# A helical minibinder against a cyanobacterial PH domain-containing protein

The surface covered by the binder had two neighboring parts. One was formed by loops bearing prolines, an isoleucine and a phenylalanine, bordered by acidic residues. The other was a helical face where tryptophans lay among charged side chains. The target was a PH domain-containing protein from Cyanobacteriota, and the binder was a helical protein of 94 residues. All structures and binding effects described here were computed, not measured.

Target sequence: MPTNEERYRKWVNHVRNRIAEEPRQKAWVIEKECWKLIDLAIDPICSDEKVKRMLTLILDDSDMQLLEELSPFDEGDISQASLLVRKVKTRLISDLQG

Starting binder sequence: SELFRELKPVFERMEARAESEEDRRAIEKLQWRIVGQILVSLQKDPDGRRADILLSDIIRAARELLAAGAGISEILDILRRIVDDFEAAEEAAQ

Computed backbone of the complex, before any changes:
């Protein structure tokens, strides 16, 4: 069973490959892949527990609690979701360079 | 955008009509998907022209179906197809 670090590394490689396929659309690919990850974590029908555990490598305890409480009907919560995506994106961009 | 603010009351009407928790969760999931699609689209289209078209299509379709008394499952199926088509077009866009 892959560790959280192994799962994260595979995800970064996946994003790297997607960027290589569309290099002129790097920002779009990065944004899309980060939103896909957050959508899996906040899925109201069935959240992805493996993705949530992987996200603990990036997000602190209060961020992880926020993921459990977000509602798309609340404009403040939509803004908070965007901030969480930005945190994931910042870490991803750093790891794509290394 | 002004269209983004119009989305909320439409989805609140859908939730008010929902008869099961499964339908409510499906509505919420679709709304998150639309939010993500809009914000991602802004990376290729910063003026938000395509995002505005998506929002207009979703709002119009949902309003018509709600007014016609359509069931929530039918509304969700139709709106999902609109989002699917938008996502495919975004993948193809340069």
């Amino acid at each position: 069973m892959p560790t959280n670090e192994e799962r994260y590394r595979k995800w970064v490689n996946h994003v790297r490959n997607r960027i290589a396929e569309e290099p002129r659309q790097k920002a779009w690919v990065i944004e899309k892949e980060c939103w896909k990850l957050i959508d899996l974590a906040i899925d109201p029908i069935c959240s992805d527990e493996k993705v949530k555990r992987m996200l603990t490598l990036i997000l602190d305890d209060s961020d992880m609690q926020l993921l459990e409480e977000l509602s798309p009907f609340d404009e403040g919560d939509i803004s908070q979701a965007s901030l969480l995506v930005r945190k994931v994106k910042t870490r991803l961009i750093s790891d794509l360079q290394g | 955008s002004e269209l983004f603010r119009e989305l909320k009351p439409v989805f609140e009407r859908m939730e008010a009509r929902a008869e099961s928790e499964e339908d409510r969760r499906a509505i919420e999931k679709l709304q998150w998907r639309i939010v993500g699609q809009i914000l991602v689209s802004l990376q290729k289209d910063p003026d938000g022209r395509r995002a505005d078209i998506l929002l207009s299509d979703i709002i119009r379709a949902a309003r018509e179906l709600l007014a016609a008394g359509a069931g929530i499952s039918e509304i969700l199926d139709i709106l999902r197809r609109i989002v699917d088509d938008f996502e495919a077009a975004e993948e193809a866009a340069q």

Every replacement was made in the binder, and each variant was built on and compared with the working design, the best found up to that point.

## The central stretch of binder helix 2

The first variant was R5K+E12Y+K29W+W32R. Binder Arg5 and Glu12 had grazed target Glu75 and Phe73, respectively, and Lys29 had formed a salt bridge with target Asp43. Binder Trp32 had nestled among target Ile42, Leu70, Ser71, Pro72, Ile78 and Ala81. Applied to the working design, the set was predicted to disfavor binding strongly. No reliable bound arrangement emerged. Placing a charged arginine in a largely nonpolar pocket was a plausible cause, though its effect could not be separated from the others.

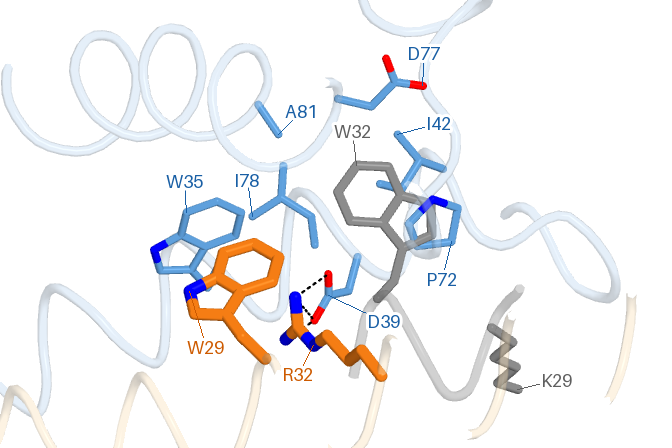
W32R and K29W near target Ile42, Pro72, Ile78 and Ala81, with old side chains in gray, new ones in orange and target residues in blue. Throughout, dashed lines are the polar contacts of just the one model drawn; the text follows the consensus of the predictions, so the two can differ.

The next change was R25M+W32F+K44L+E87D. Besides the pocket tryptophan, it replaced binder Arg25, which lay against target Pro44 and Ile45; Lys44, against target Gln25 and Trp28; and Glu87, paired with target Lys32. The modelled hold on the target was much looser, and the binder's position became uncertain. Phenylalanine may have underfilled the pocket, and the shorter aspartate may have fallen short of target Lys32.

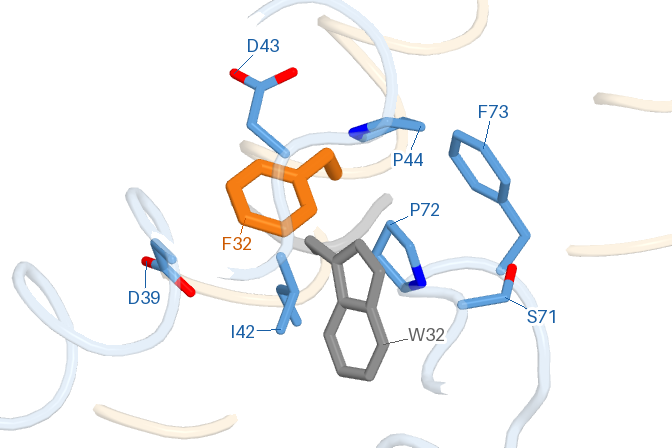
W32F beside target Ile42, Pro44, Ser71 and Pro72.

Binder Glu28 had rested against target Pro44 and Pro72. The E28K variant was predicted to leave the binder far less able to bind. The lysine touched only Pro72, binder Gln31 lost its hydrogen bond to that residue's backbone, and the contacts around target Phe73 were rearranged. The charge reversal seemed to have disturbed the fit against this loop, although a positive charge might have been expected to suit so acidic a neighborhood.

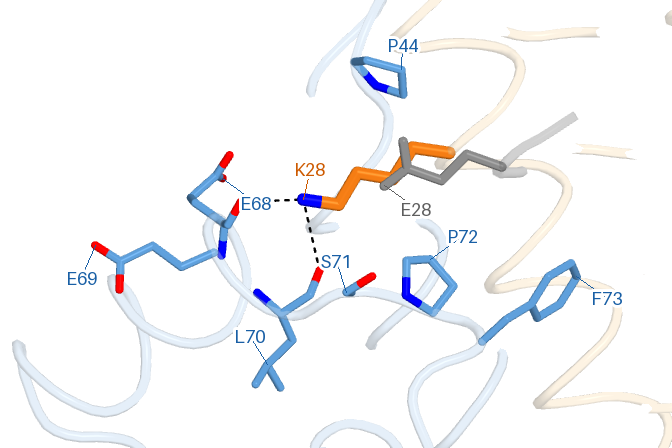
E28K near target Pro44, Glu69, Pro72 and Phe73.

Q31E altered the binder glutamine that touched target Pro72 and Phe73 and hydrogen-bonded to the Pro72 backbone. The replacement strongly disfavored binding in the prediction, leaving no dependable model of the complex. Glutamate has nearly the shape of glutamine, so the likely difficulty was a negative charge pressed against nonpolar rings and a backbone carbonyl.

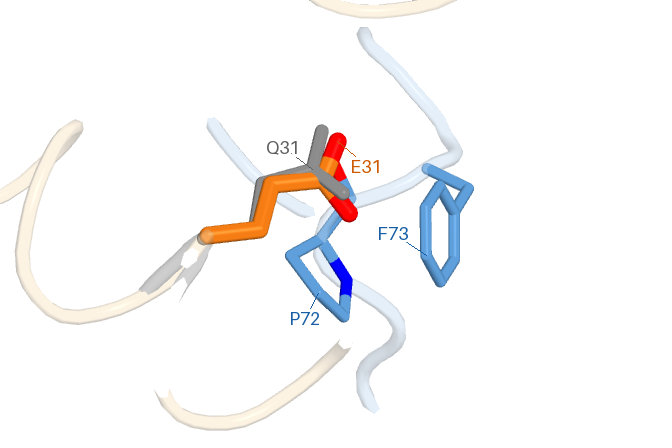
Q31E, laid onto the earlier design's pose, beside target Pro72 and Phe73.

K29Y replaced the binder lysine that lay along target Pro44 and Ile45 and paired with Asp43. The computed hold was far looser, and the binder could not be placed with confidence. Lysine offers a flexible hydrocarbon stem and a charged tip, a combination that probably suited this site better than a rigid, neutral ring.

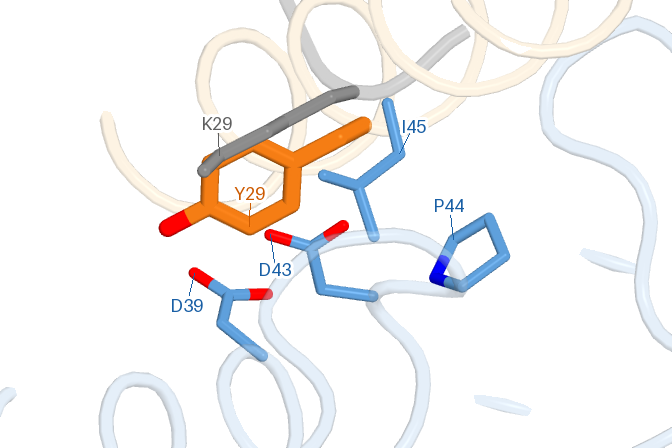
K29Y beside target Asp43, Pro44 and Ile45.

## Around target Pro72, Phe73 and Ile78

Phe4, in the binder's first helix, had leaned on target Ile78. The F4Y variant was expected to leave the binder about as able to bind as before. Tyrosine kept the contact, and binder Glu28 additionally reached target Phe73. The ring apparently did the work, with the hydroxyl adding little, and the working design kept Phe4.

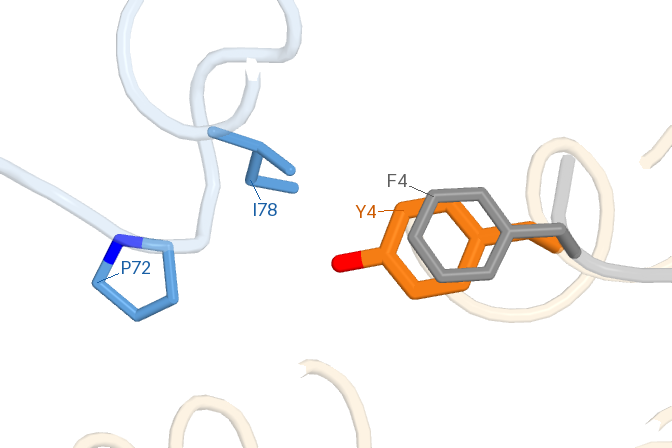
F4Y near target Pro72 and Ile78.

Binder Lys8 had donated a hydrogen bond to the backbone of target Phe73. Applied to the working design, K8N was computed to disfavor binding heavily, and no well-defined complex resulted. Asparagine is shorter, uncharged and less suited to a helix, and any of these properties could have mattered.

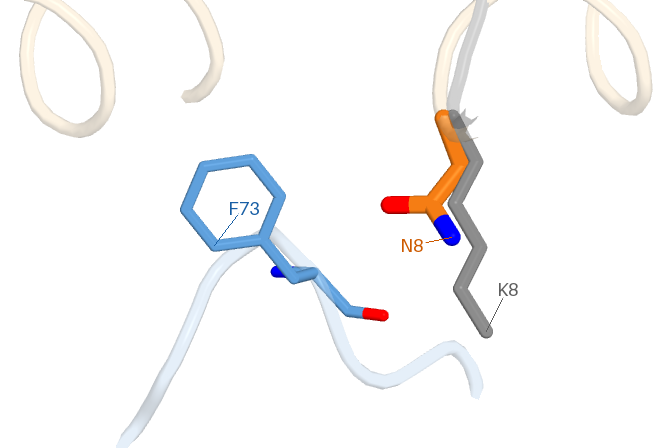
K8N, laid onto the earlier design's pose, beside target Phe73.

Q31V returned to the binder glutamine that lay on target Pro72 and Phe73 and bonded to the Pro72 backbone. The predicted hold was tighter, and this variant became the working design. Valine gave up the hydrogen bond but still touched both rings. Binder Phe4 now also reached target Glu75, Glu28 reached Phe73, and Trp32 reached Pro44. A compact nonpolar group evidently suited the site, which suggested that Q31E had suffered from its charge more than from the missing bond.

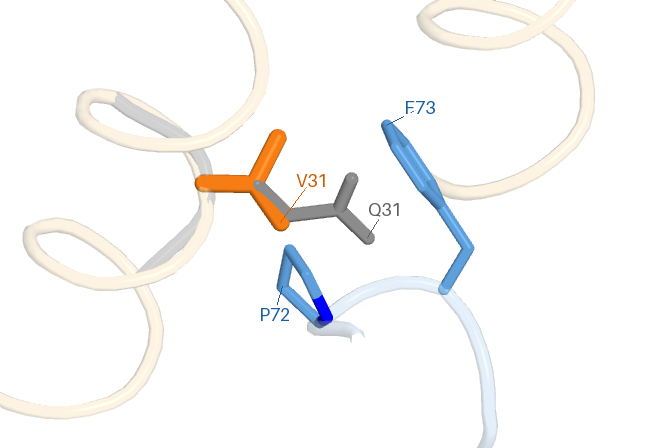
Q31V against target Pro72 and Phe73.

## The rims near target Trp28 and Glu75

Binder Lys44 had lain against target Gln25 and Trp28. The K44R variant was predicted to leave binding essentially unchanged. Arginine stayed on Trp28 and formed a hydrogen bond to Gln25, but at this edge such a bond perhaps offered little over bonding to water. Lys44 was retained.

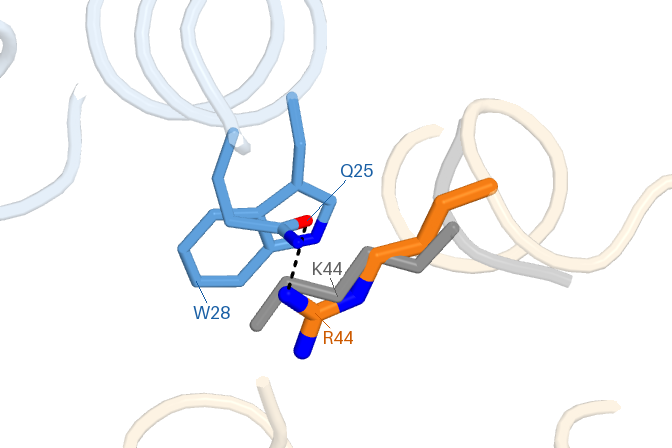
K44R beside target Gln25 and Trp28.

R25L+I27Y+K44V+Q94L touched both sides of the interface. Binder Arg25 had met target Pro44 and Ile45, Ile27 had brushed Phe73, Lys44 had met Gln25 and Trp28, and the backbone of Gln94 had bonded to Gln25. Together the replacements disfavored binding in the model. Leu25 kept only Pro44, Tyr27 settled on Phe73, Val44 met Ala27 and Trp28, and Leu94 touched Gln25 without the bond. Binder Glu90 gained a hydrogen bond to target Trp28, but Lys8, Phe11 and Glu15 all lost hold of target Phe73. Tyr27 may have displaced the first helix, though no variant tested it alone.

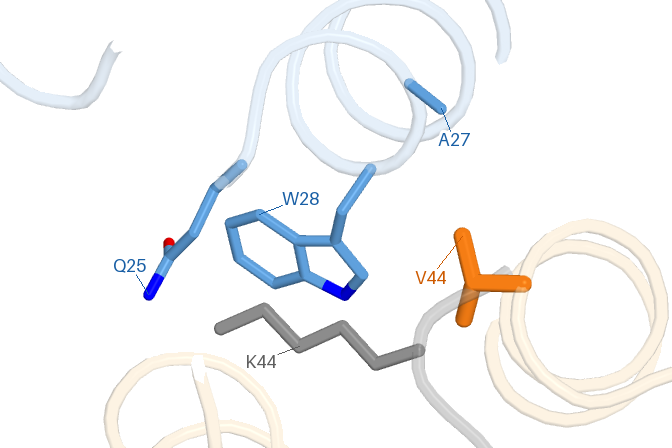
K44V near target Gln25, Ala27 and Trp28.

S1E changed the binder's first residue, which had only skimmed target Glu75. The expected hold was much looser. The new glutamate lay against Glu75, and repulsion between the two carboxylates was the likely cause. Even a marginal position could thus be sensitive to charge.

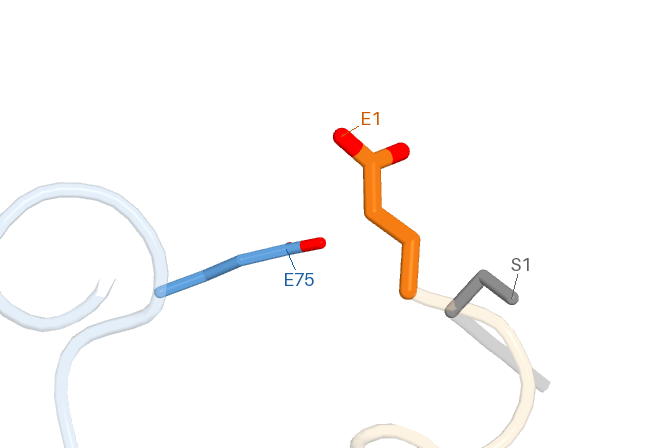
S1E beside target Glu75.

## The loop patch and the helical face together

V31F+W32Y+G36A+K44R involved binder Val31 on target Pro72 and Phe73, Trp32 in its pocket, Gly36 just within reach of target Trp35, and Lys44 on target Gln25 and Trp28. This variant was predicted to leave the binder far less able to bind, and it yielded no trustworthy placement. Since K44R alone had been neutral, suspicion fell on crowding at positions 31 and 36 or a poorer pocket fit at 32.

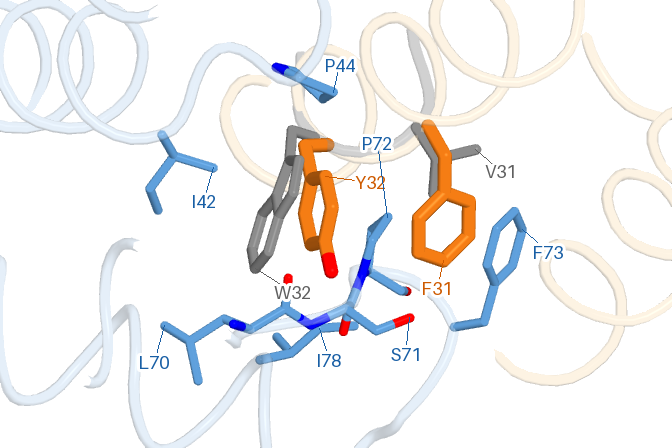
W32Y and V31F, laid onto the earlier design's pose, near target Ile42, Pro72, Phe73 and Ile78.

In E15Q+K29A+K44F+E90K, binder Glu15 had touched target Phe73, Lys29 had paired with Asp43, Lys44 had met Gln25 and Trp28, and Glu90 had lightly contacted Trp28. The combination was computed to disfavor binding strongly. Gln15 stayed on Phe73, Phe44 spread over Ala27, Trp28 and Glu31, and Lys90 paired with Glu22. However, Ala29 kept only Pro44, binder Val40 and Gln43 left target Trp28, and binder Glu87 lost its bridge to target Lys32. The new contacts apparently could not repay these losses.

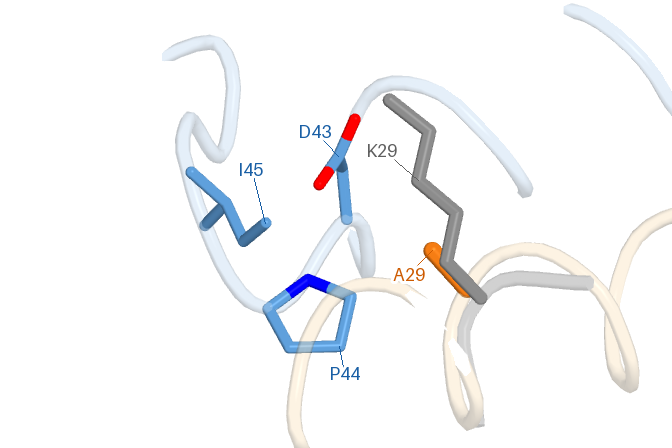
K29A near target Asp43, Pro44 and Ile45.

F11V+E15A+V35I+K44R replaced binder Phe11 and Glu15, both on target Phe73, along with Val35 on target Ile78 and Lys44 on target Gln25 and Trp28. The modelled hold was neither tighter nor looser, and the working design stood. Val11 still touched Phe73, whereas Ala15 made no lasting contact. Ile35 reached Pro72 as well as Ile78, and Arg44 again bonded to Gln25. Gains and losses may have cancelled. Binder Lys8 also lost its hydrogen bond, so that bond alone was unlikely to explain the K8N result.

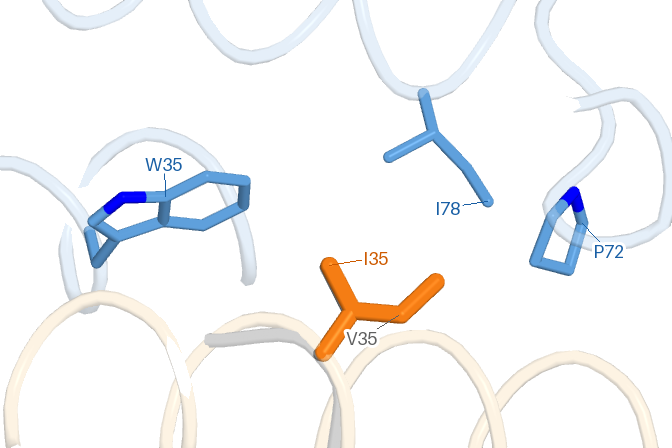
V35I among target Trp35, Pro72 and Ile78.

S1K+F4N+F11T+E87G altered binder Ser1 near target Glu75, Phe4 on Phe73, Glu75 and Ile78, Phe11 on Phe73, and Glu87, the partner of target Lys32. The variant was expected to be much less able to bind. Lys1 and Asn4 touched only Glu75, Thr11 remained on Phe73, Gly87 made no steady contact, and the Lys8 hydrogen bond disappeared. Stripping aromatic cover from the target while removing a salt bridge probably accounted for the decline.

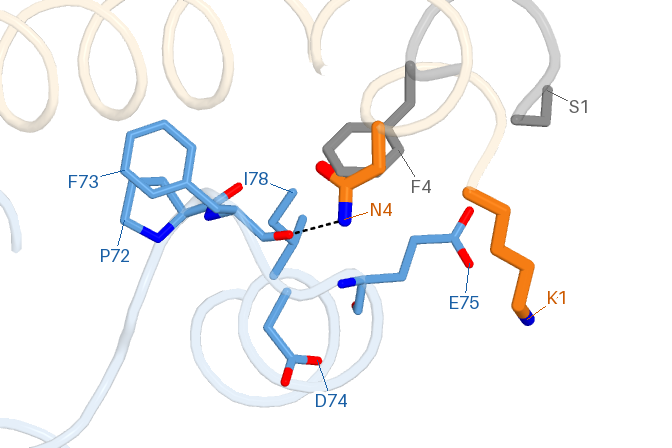
F4N and S1K near target Phe73, Glu75 and Ile78.

In V35I+Q37E+Q43E+Q94P, binder Val35 had touched target Ile78, Gln37 had grazed Lys32, Gln43 had lain on Ala27, Trp28 and Glu31, and Gln94 had bonded through its backbone to Gln25. Applied to the working design, the set was predicted to favor binding, and it was carried forward. Ile35 again spanned Pro72 and Ile78, while Glu37 formed a salt bridge with target Lys32 as binder Glu91 lost its own. Pro94 kept the backbone bond, and Glu43 kept its contacts despite the like charge of target Glu31. Fuller packing and the new charge pair may have helped, but no single replacement could be credited.

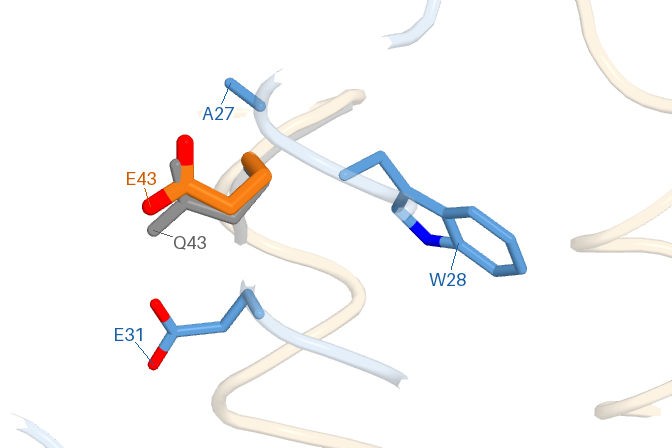
Q43E beside target Ala27, Trp28 and Glu31.

## The complete interface

The best design overall carried Q31V+V35I+Q37E+Q43E+Q94P. It was predicted to bind better than the starting design, and its interface was modelled with confidence.

Final binder sequence: SELFRELKPVFERMEARAESEEDRRAIEKLVWRIIGEILVSLEKDPDGRRADILLSDIIRAARELLAAGAGISEILDILRRIVDDFEAAEEAAP

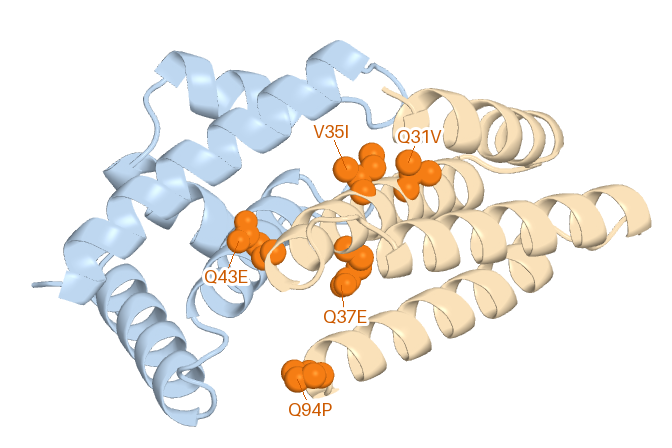
The final complex, with the target in pale blue, the binder in pale orange and the side chains that differ from the start as orange spheres.

On the loop patch, the predictions favored binder Trp32 in the pocket lined by target Ile42, Pro72 and Ile78, flanked by aliphatic residues at 31 and 35. Every variant lacking that tryptophan fared much worse, although each carried other changes. They also favored an aromatic ring at binder position 4 over target Ile78, glutamate at 28, and lysines at 8 and 29, facing the target's Phe73 backbone and Asp43.

On the helical face, the favored design set binder Leu39 and Val40 against target Trp35, Glu37 and Glu87 against Lys32, and Glu91 against Arg18. Lysine or arginine served equally at binder position 44, beside target Trp28. The predictions argued against a negative charge at binder positions 1 or 31, lysine at 28, a ring at 29, asparagine at 8, and combinations that gained peripheral contacts while giving up established packing or salt bridges.